Target, a bacterial acyl-CoA thioesterase: MKDTDTHTLPTKAPTLRVIPMPANTNAEGDIFGGWVLSQMDLAGASKAYERVGQRIVTVGVDKMNFHRPIFVGDEVSFYTDIQRVGNTSISIYVEVWAKHRLKTEHRLVAEGVYTFVALDMDRQPAKIRS

Starting nanobody (both chains numbered sequentially): QVQLVESGGALVQPGGSLRLSCAASGFEFKYQRMRWYRQAPGKEREWVAGIDGEGTDTKYEDSVKGRFTISRDDARNTVYLQMNSLKPEDTAVYYCAKRKFERSSPDALYWGQGTQVTVSS

This is the structural model for those sequences.
């Protein structure tokens, strides 16, 4: 069964949009998966801050899939959705789309779920407001 | 446990309209992306439309764009599919679905039982 939902660019504005440079490549010249993960964390955190309004920390990454490669110079866009709001934690679904600079087609390159915990001023878990 | 129950399927004439409903339970509906699929006789089940948890991102398969509208009511834990300008080609069993996040595959879904839509003179 095909899920063409994953092949259609979101209609909302991305949380983060970046263009990776040669400095973001691994030893083989490919865009480093760690860089992708770090950008997803930044996008997820941005979405989480909007809801939580407090300091947060990343505590987990789950259901991570890398679907397609990213190339230097691609326009890479990160879209976020809240997945769950718990007592002190929040989970953010992040999907990553890339577009070649000379083309109009977008492709889904990665997705995953990032979980953050809200912290109070003493860096202890804090209750997330309703 | 996750349950999805579709309703609203009927026999309608070409050019008519229907509104399908999907009542959801067993999970926190408010934040979950929801999807509609359909399966015509002798064909594979195909994706029709999707809506994100905030209701801000709606997506449609090309053949239904401009005719179908997906929406959600978080207070009633319900997803809707408004189908206008119906064609015989829209005849299918319509299924509501959500992703199984306990599985790593994005293609792993929970399904409803389906509701039959028939477009015929």
């Amino acid at each position: 069964m095909k899920d063409t939902d994953t092949h259609t660019l979101p209609t909302k504005a991305p949380t983060l949009r970046v263009i990776p440079m040669p400095a973001n490549t691994n030893a083989e010249g490919d865009i480093f998966g760690g860089w992708v993960l770090s950008q997803m964390d930044l996008a997820g955190a941005s979405k989480a801050y909007e809801r939580v309004g407090q300091r947060i920390v990343t505590v987990g990454v789950d259901k991570m899939n890398f679907h397609r490669p990213i190339f230097v110079g691609d326009e890479v866009s990160f879209y976020t959705d809240i997945q769950r709001v718990g007592n002190t934690s929040i989970s953010i679904y992040v999907e990553v789309w890339a577009k070649h600079r000379l083309k109009t087609e977008h492709r889904l390159v990665a997705e995953g779920v990032y979980t953050f915990v809200a912290l109070d001023m003493d860096r202890q878990p804090a209750k997330i407001r309703s | 446990q996750v349950q999805l129950v579709e309703s609203g399927g009927a026999l309608v004439q070409p050019g008519g309209s229907l509104r399908l409903s999907c009542a959801a339970s067993g999970f926190e509906f408010k934040y979950q992306r929801m999807r509609w699929y359909r399966q015509a006789p002798g064909k594979e089940r195909e994706w029709v439309a999707g809506i994100d948890g905030e209701g801000t991102d709606t997506k449609y398969e090309d053949s239904v764009k401009g005719r179908f509208t997906i929406s959600r009511d978080d207070a009633r834990n319900t997803v809707y599919l408004q189908m206008n300008s119906l064609k015989p080609e829209d005849t299918a069993v319509y299924y509501c679905a959500k992703r199984k996040f306990e599985r790593s595959s994005p293609d792993a879904l929970y399904w409803g039982q389906g509701t039959q839509v028939t477009v015929s003179s």

All structures and binding effects described here were predicted by computation, and none was measured.

The first mutant carried p.Asp57Gly in the nanobody's CDR2. Asp57 had rested against target Pro10 and Lys12 and hydrogen-bonded to Thr11, including its backbone. The edit was computed to be unfavorable, and the starting design remained the parent sequence. No reliable pose emerged, but glycine probably left this stretch of the target without a side chain to lean on.

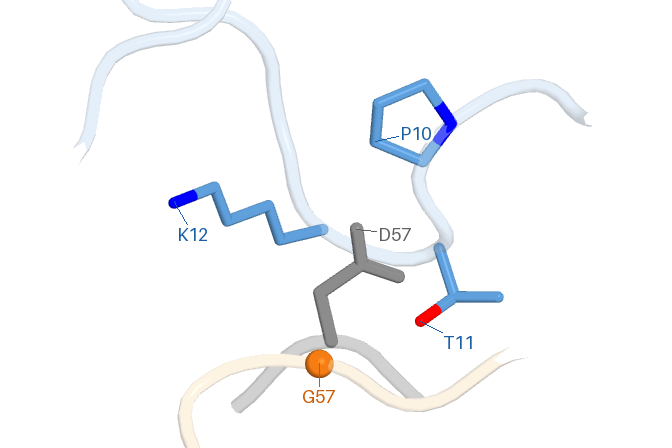
The p.Asp57Gly mutant is overlaid on the parent pose, with the old side chain gray, the new residue orange, and target Pro10, Thr11 and Lys12 blue. In every panel, a dashed line is a polar contact in that particular model; some don't hold up in repeat predictions, and the text doesn't count them.

Mutant 2 combined p.Arg33Asn, p.Phe101Tyr and p.Pro106Lys. In CDR1, Arg33 had formed salt bridges with target Asp5, Asp81 and Glu95. In CDR3, Phe101 had contacted target Lys63, Gln83 and Tyr93, while Pro106 grazed target His67 and Glu111. The mutant scored below the parent sequence and was dropped. Its placement was uncertain; losing a positive charge among acidic residues was one plausible cause.

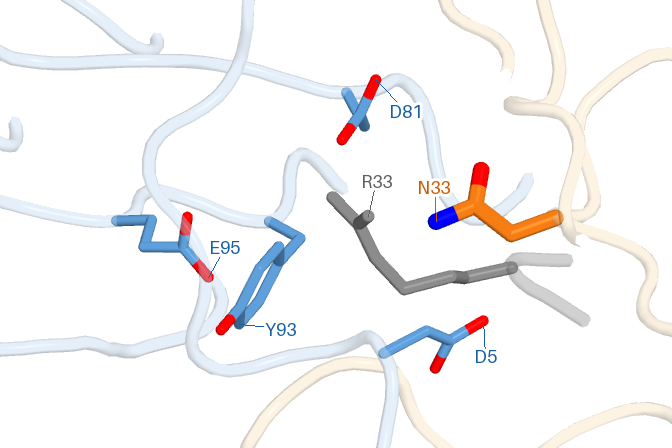
The p.Arg33Asn edit is shown with target Asp5, Asp81, Tyr93 and Glu95.

Next came p.Gln32Asn, p.Glu54Asp and p.Arg99Pro, one in each CDR. Gln32 had hydrogen-bonded to the backbone of target Gln83, while Glu54 and Arg99 paired with target Lys47 and Glu111, respectively. By the model, this mutant was less likely to bind, and it was set aside. It had no dependable pose, though shorter side chains might have fallen short of all three partners.

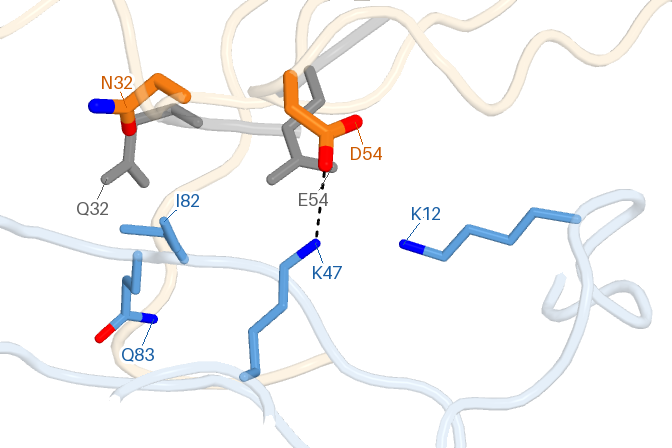
The p.Glu54Asp and p.Gln32Asn edits appear with target Lys12, Lys47, Ile82 and Gln83.

Mutant 4 carried only p.Glu54Asp, at the salt bridge to target Lys47. The edit was predicted to destabilize the complex and was not kept. New contacts could not be assigned. Because aspartate retained the charge, its shorter reach seemed the likely problem.

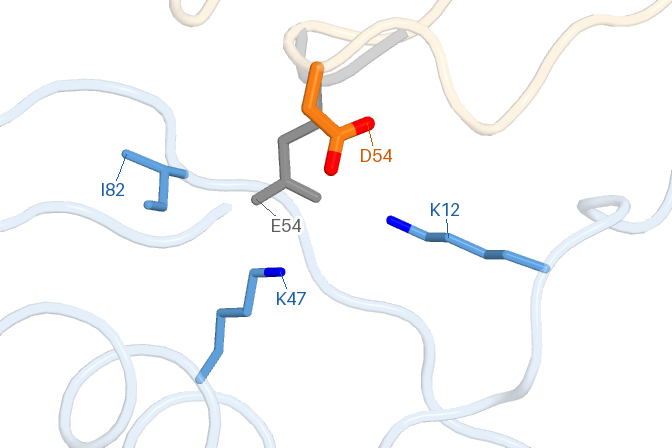
The p.Glu54Asp mutant is overlaid on the parent pose near target Lys12, Lys47 and Ile82.

In mutant 5, p.Glu54Asp and p.Arg99Pro altered the partners of target Lys47 and Glu111. The pair scored below the parent sequence, gave no trustworthy pose and was discarded. Proline removed a charge and may have strained CDR3, but its share was unclear, since p.Glu54Asp was already unfavorable alone.

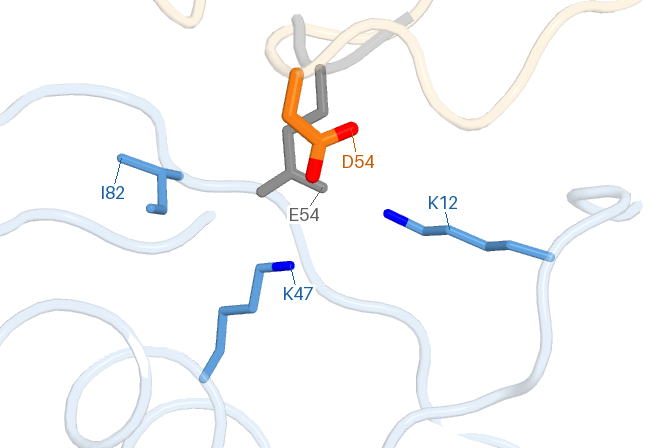
The p.Glu54Asp edit is drawn beside target Lys12, Lys47 and Ile82.

Mutant 6 joined p.Thr58Ile in CDR2 with p.Asp107Lys in CDR3. Thr58 had only brushed target Thr11, and Asp107 lay near the like-charged target Asp3. The combination was computed to be favorable and became the parent sequence. Ile58 stayed at the fringe of the interface, while Lys107 hydrogen-bonded to target His7. Either edit could have supplied the gain.

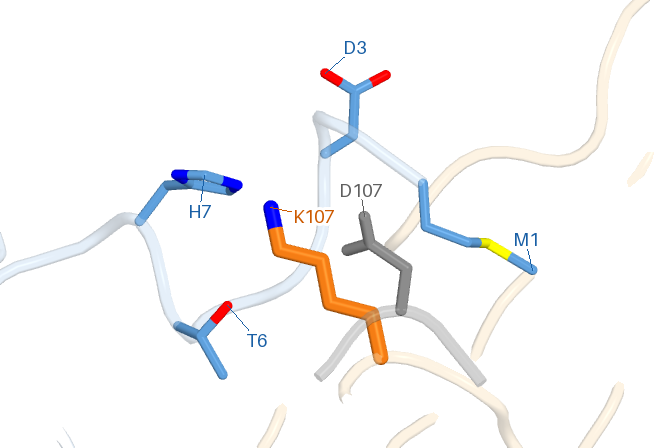
The p.Asp107Lys edit is shown with target Met1, Asp3, Thr6 and His7.

Mutant 7 introduced p.Glu28Asp, p.Lys100Arg and p.Pro106Leu. Glu28 in CDR1 had skimmed target Arg84 and Val85; in CDR3, Lys100 had no lasting contact and Pro106 lay against target Asn65. This mutant scored above the parent sequence and replaced it. Asp28 and Arg100 had no steady partners, but Leu106 settled against target Lys63 and Glu111, perhaps covering their nonpolar stems. Elsewhere, nanobody Tyr31 and Ile58 gained hydrogen bonds to target Arg51 and Thr11, while Arg33 lost its bridge to target Asp81. No single edit could be credited.

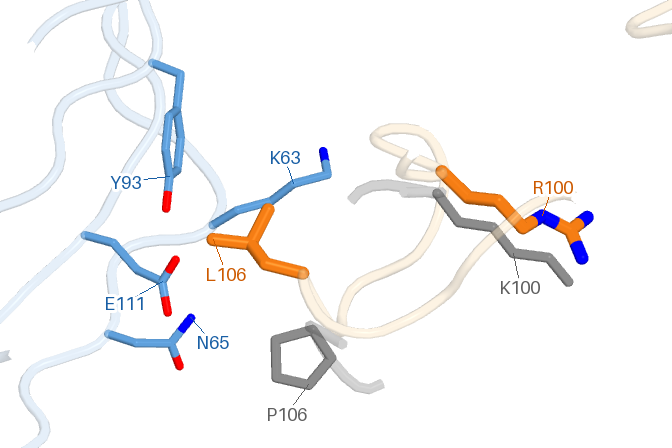
The p.Pro106Leu and p.Lys100Arg edits appear with target Lys63, Asn65, Tyr93 and Glu111.

Two CDR3 edits, p.Arg99Gly and p.Arg103Asn, made up mutant 8. Arg99 had bridged to target Glu111 and both packed against and hydrogen-bonded to target Tyr93; Arg103 hardly reached target Lys63. The model rated the mutant far less likely to bind, so the parent sequence stood. No pose was convincing, and the loss of the well-connected Arg99 was the likelier cause.

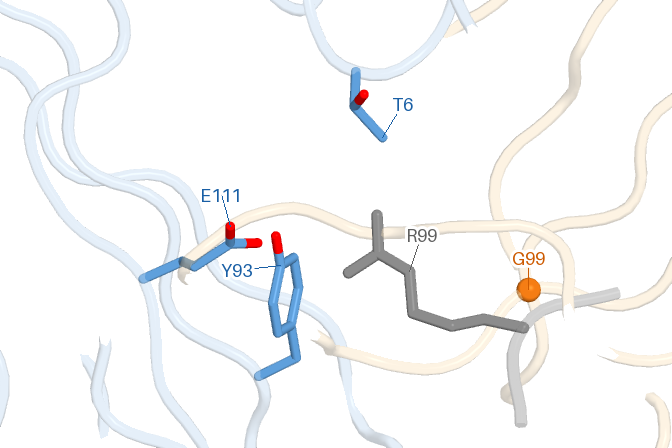
The p.Arg99Gly edit is overlaid on the parent pose near target Thr6, Tyr93 and Glu111.

Mutant 9 carried p.Tyr31Trp in CDR1 and p.Lys59Phe in CDR2. Tyr31 had hydrogen-bonded to target Arg51 and leaned on Ile82 and Val85, while Lys59 bonded to the target backbone at Asp5 and Thr8. Predicted to destabilize the complex greatly, both edits were dropped. The pose was unresolved, but phenylalanine could not donate lysine's hydrogen bonds, and tryptophan may have fitted poorly.

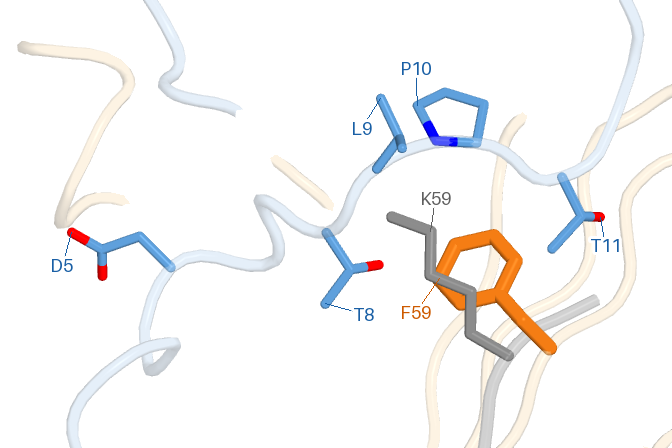
The p.Lys59Phe edit is shown with target Asp5 and Thr8 through Thr11.

Mutant 10 paired p.Tyr31Phe with p.Arg99Lys, changing the residues that had hydrogen-bonded to target Arg51 and Tyr93. It scored far below the parent sequence and was abandoned without a reliable pose. The tyrosine hydroxyl, arginine's branched head group or both probably mattered, since keeping a ring and a positive charge was not enough.

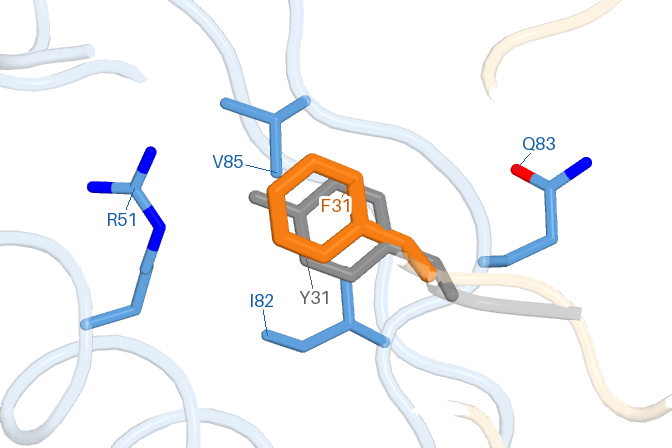
The p.Tyr31Phe edit is drawn with target Arg51, Ile82, Gln83 and Val85.

Mutant 11 contained p.Ile58Thr, p.Arg103Asn and p.Leu106Asp. The Ile58 backbone had bonded to target Thr11, Arg103 had grazed target Lys63, and Leu106 had covered target Lys63 and Glu111. The set was computed to be about neutral and was not adopted. Thr58 kept the backbone bond, Asn103 met target Tyr93, and Asp106 had no steady partner. Nanobody Gln32 and Arg99 lost hydrogen bonds. Gains and losses may have cancelled, or the edited positions may simply have been tolerant.

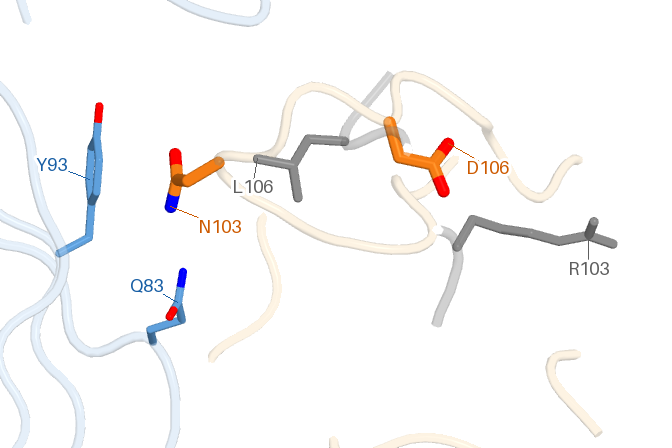
The p.Leu106Asp and p.Arg103Asn edits appear near target Gln83 and Tyr93, with the parent overlaid on the new pose.

In mutant 12, p.Leu109Tyr replaced a CDR3 leucine that had scarcely touched target Met1. The edit was computed to be strongly unfavorable and was rejected. Tyr109 packed against target Asp3 and hydrogen-bonded to Thr6. However, nanobody Arg33 traded its bridge with target Asp5 for one with Asp81, near the like-charged target Lys12, and Phe101 lost its backbone bond to target Lys63. The larger ring apparently gained local contacts at the expense of the wider interface.

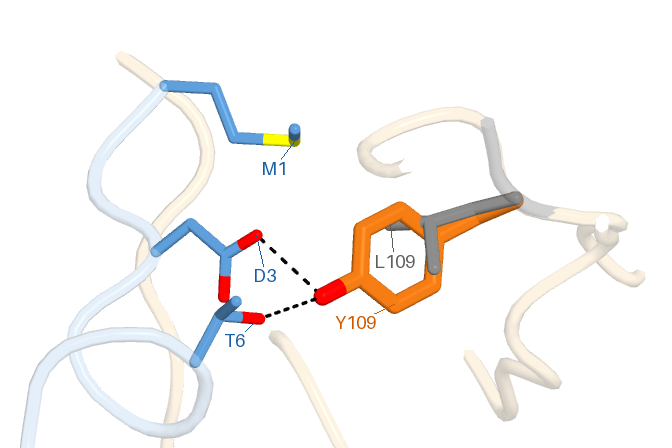
The p.Leu109Tyr edit is shown with target Met1, Asp3 and Thr6.

Mutant 13 combined p.Asp52Tyr, p.Ile58Thr and p.Arg99Thr. Asp52 in CDR2 had paired with target Lys12 near target Asp81, the Ile58 backbone with target Thr11, and Arg99 with target Tyr93 and Glu111. Binding was much less likely, by the model, and the edits were dropped. No clear pose formed; removing two salt-bridging side chains was a plausible explanation.

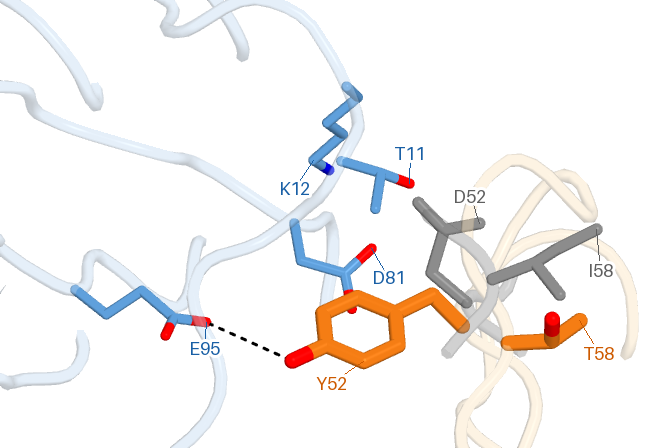
The p.Asp52Tyr and p.Ile58Thr edits appear with target Thr11, Lys12, Asp81 and Glu95.

Then came p.Arg33Ile with p.Leu109Phe. Arg33 had lain against target Asp5 in a salt bridge, and Leu109 had just reached target Met1. This mutant fell far below the parent sequence in score and was not retained. Its contacts were uncertain, and either the lost charge or an aromatic ring at position 109 could have been responsible.

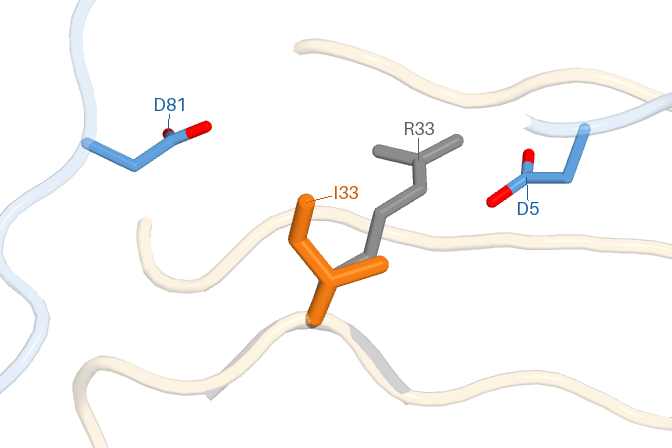
The p.Arg33Ile edit is overlaid on the parent pose beside target Asp5 and Asp81.

Mutant 15 carried p.Asp57Asn, where aspartate had packed against target Pro10 and Lys12 and hydrogen-bonded to Thr11. The edit was predicted to stabilize the complex and entered the parent sequence. Asn57 kept the packing and the bond to the target Thr11 backbone, though not the other Thr11 bond, and framework Trp47 gained a backbone bond with target Lys2. Taken with the glycine result, this suggested that the site needed a small polar side chain but no negative charge.

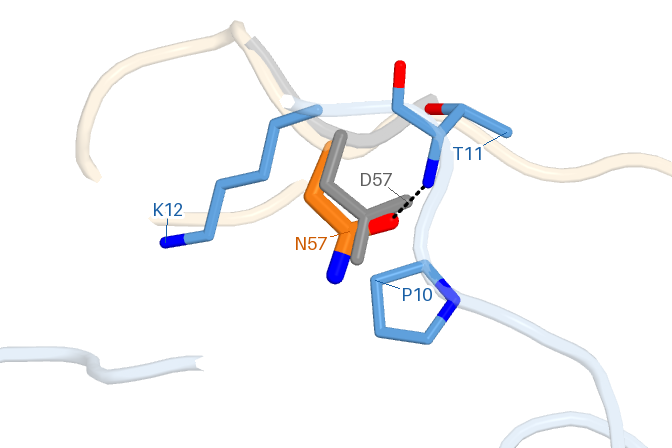
The p.Asp57Asn edit is shown with target Pro10, Thr11 and Lys12.

Mutant 16 applied p.Glu54Asp to this updated parent sequence, in which Glu54 still paired with target Lys47. The edit was computed to be highly unfavorable and was left out. Asp54 kept the salt bridge. Nanobody Arg35 and Trp47 lost contacts with target Asp5, while Lys59 gained a bridge to it and stopped packing against target Thr8. Holding the Lys47 bridge with a shorter side chain may have shifted the nanobody.

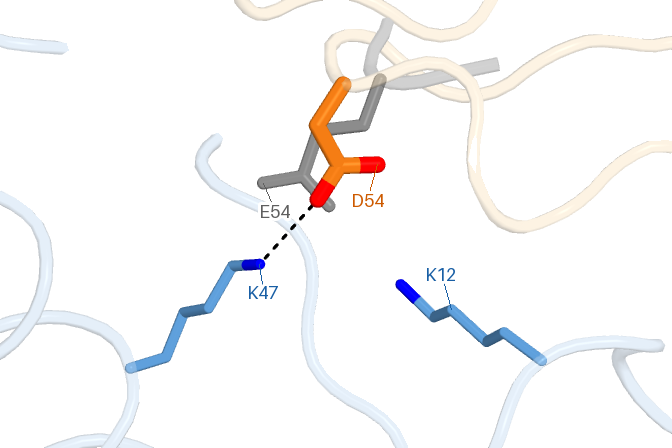
The p.Glu54Asp edit is drawn with target Lys12 and Lys47.

In mutant 17, p.Lys107Asp restored the starting residue where lysine no longer had a steady target contact. It scored far above the parent sequence and was kept. Asp107 lay against target Lys2 and hydrogen-bonded to target His7 and the Asp3 backbone. Nanobody Arg35 gained a salt bridge to target Asp3, although some framework contacts with the target's N-terminus disappeared. Aspartate apparently fitted this background better, and the gain in mutant 6 may have come from Ile58 or depended on its context.

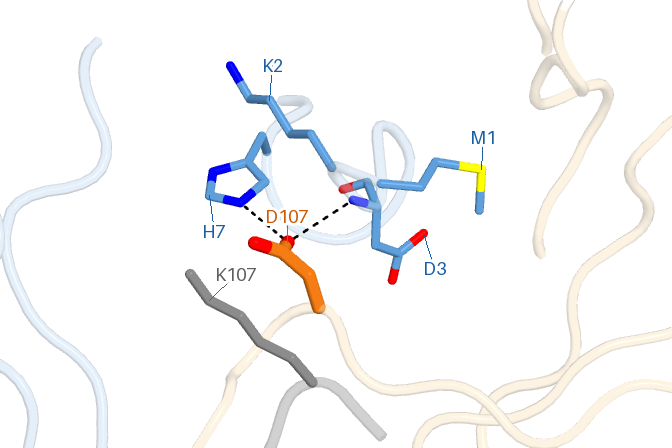
The p.Lys107Asp edit is shown with target Met1, Lys2, Asp3 and His7.

Mutant 17 was the best design overall, scoring far above the start with a confidently predicted interface. It carried p.Glu28Asp, p.Asp57Asn, p.Thr58Ile, p.Lys100Arg and p.Pro106Leu.

Final nanobody: QVQLVESGGALVQPGGSLRLSCAASGFDFKYQRMRWYRQAPGKEREWVAGIDGEGTNIKYEDSVKGRFTISRDDARNTVYLQMNSLKPEDTAVYYCAKRRFERSSLDALYWGQGTQVTVSS

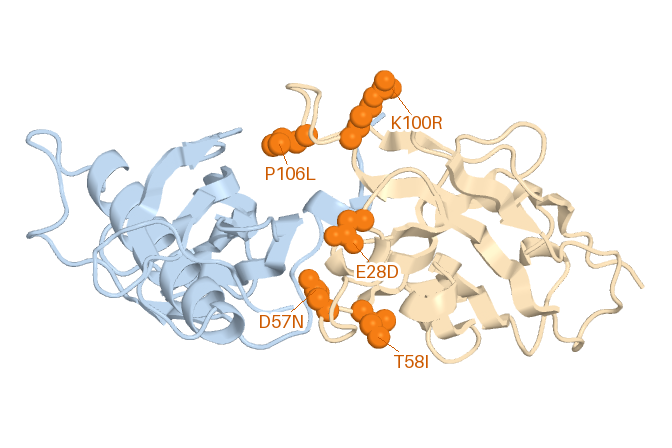
The final complex is shown with the target pale blue, the nanobody pale orange, and side chains that differ from the start as orange spheres.

The predictions favored a binder that held the target's N-terminal stretch with charged and polar side chains: Arg33 and Arg35 at target Asp5, Lys59 along the backbone, Asn57 at target Pro10 to Lys12 and, in the final background, Asp107 at target Lys2, Asp3 and His7. Framework Tyr37, Trp47 and Trp111 added packing but were never varied. On the folded body of the target, the models favored the full reach of Glu54 toward target Lys47, Arg99 at target Tyr93 and Glu111, and the rings of Tyr31 and Phe101 against target Ile82, Gln83, Val85 and Tyr93. Evidence for binder positions 31, 33, 59, 99 and 101 came only from combined edits. The predictions argued against removing those basic side chains, shortening Glu54, placing glycine at 57 or putting an aromatic ring at 109.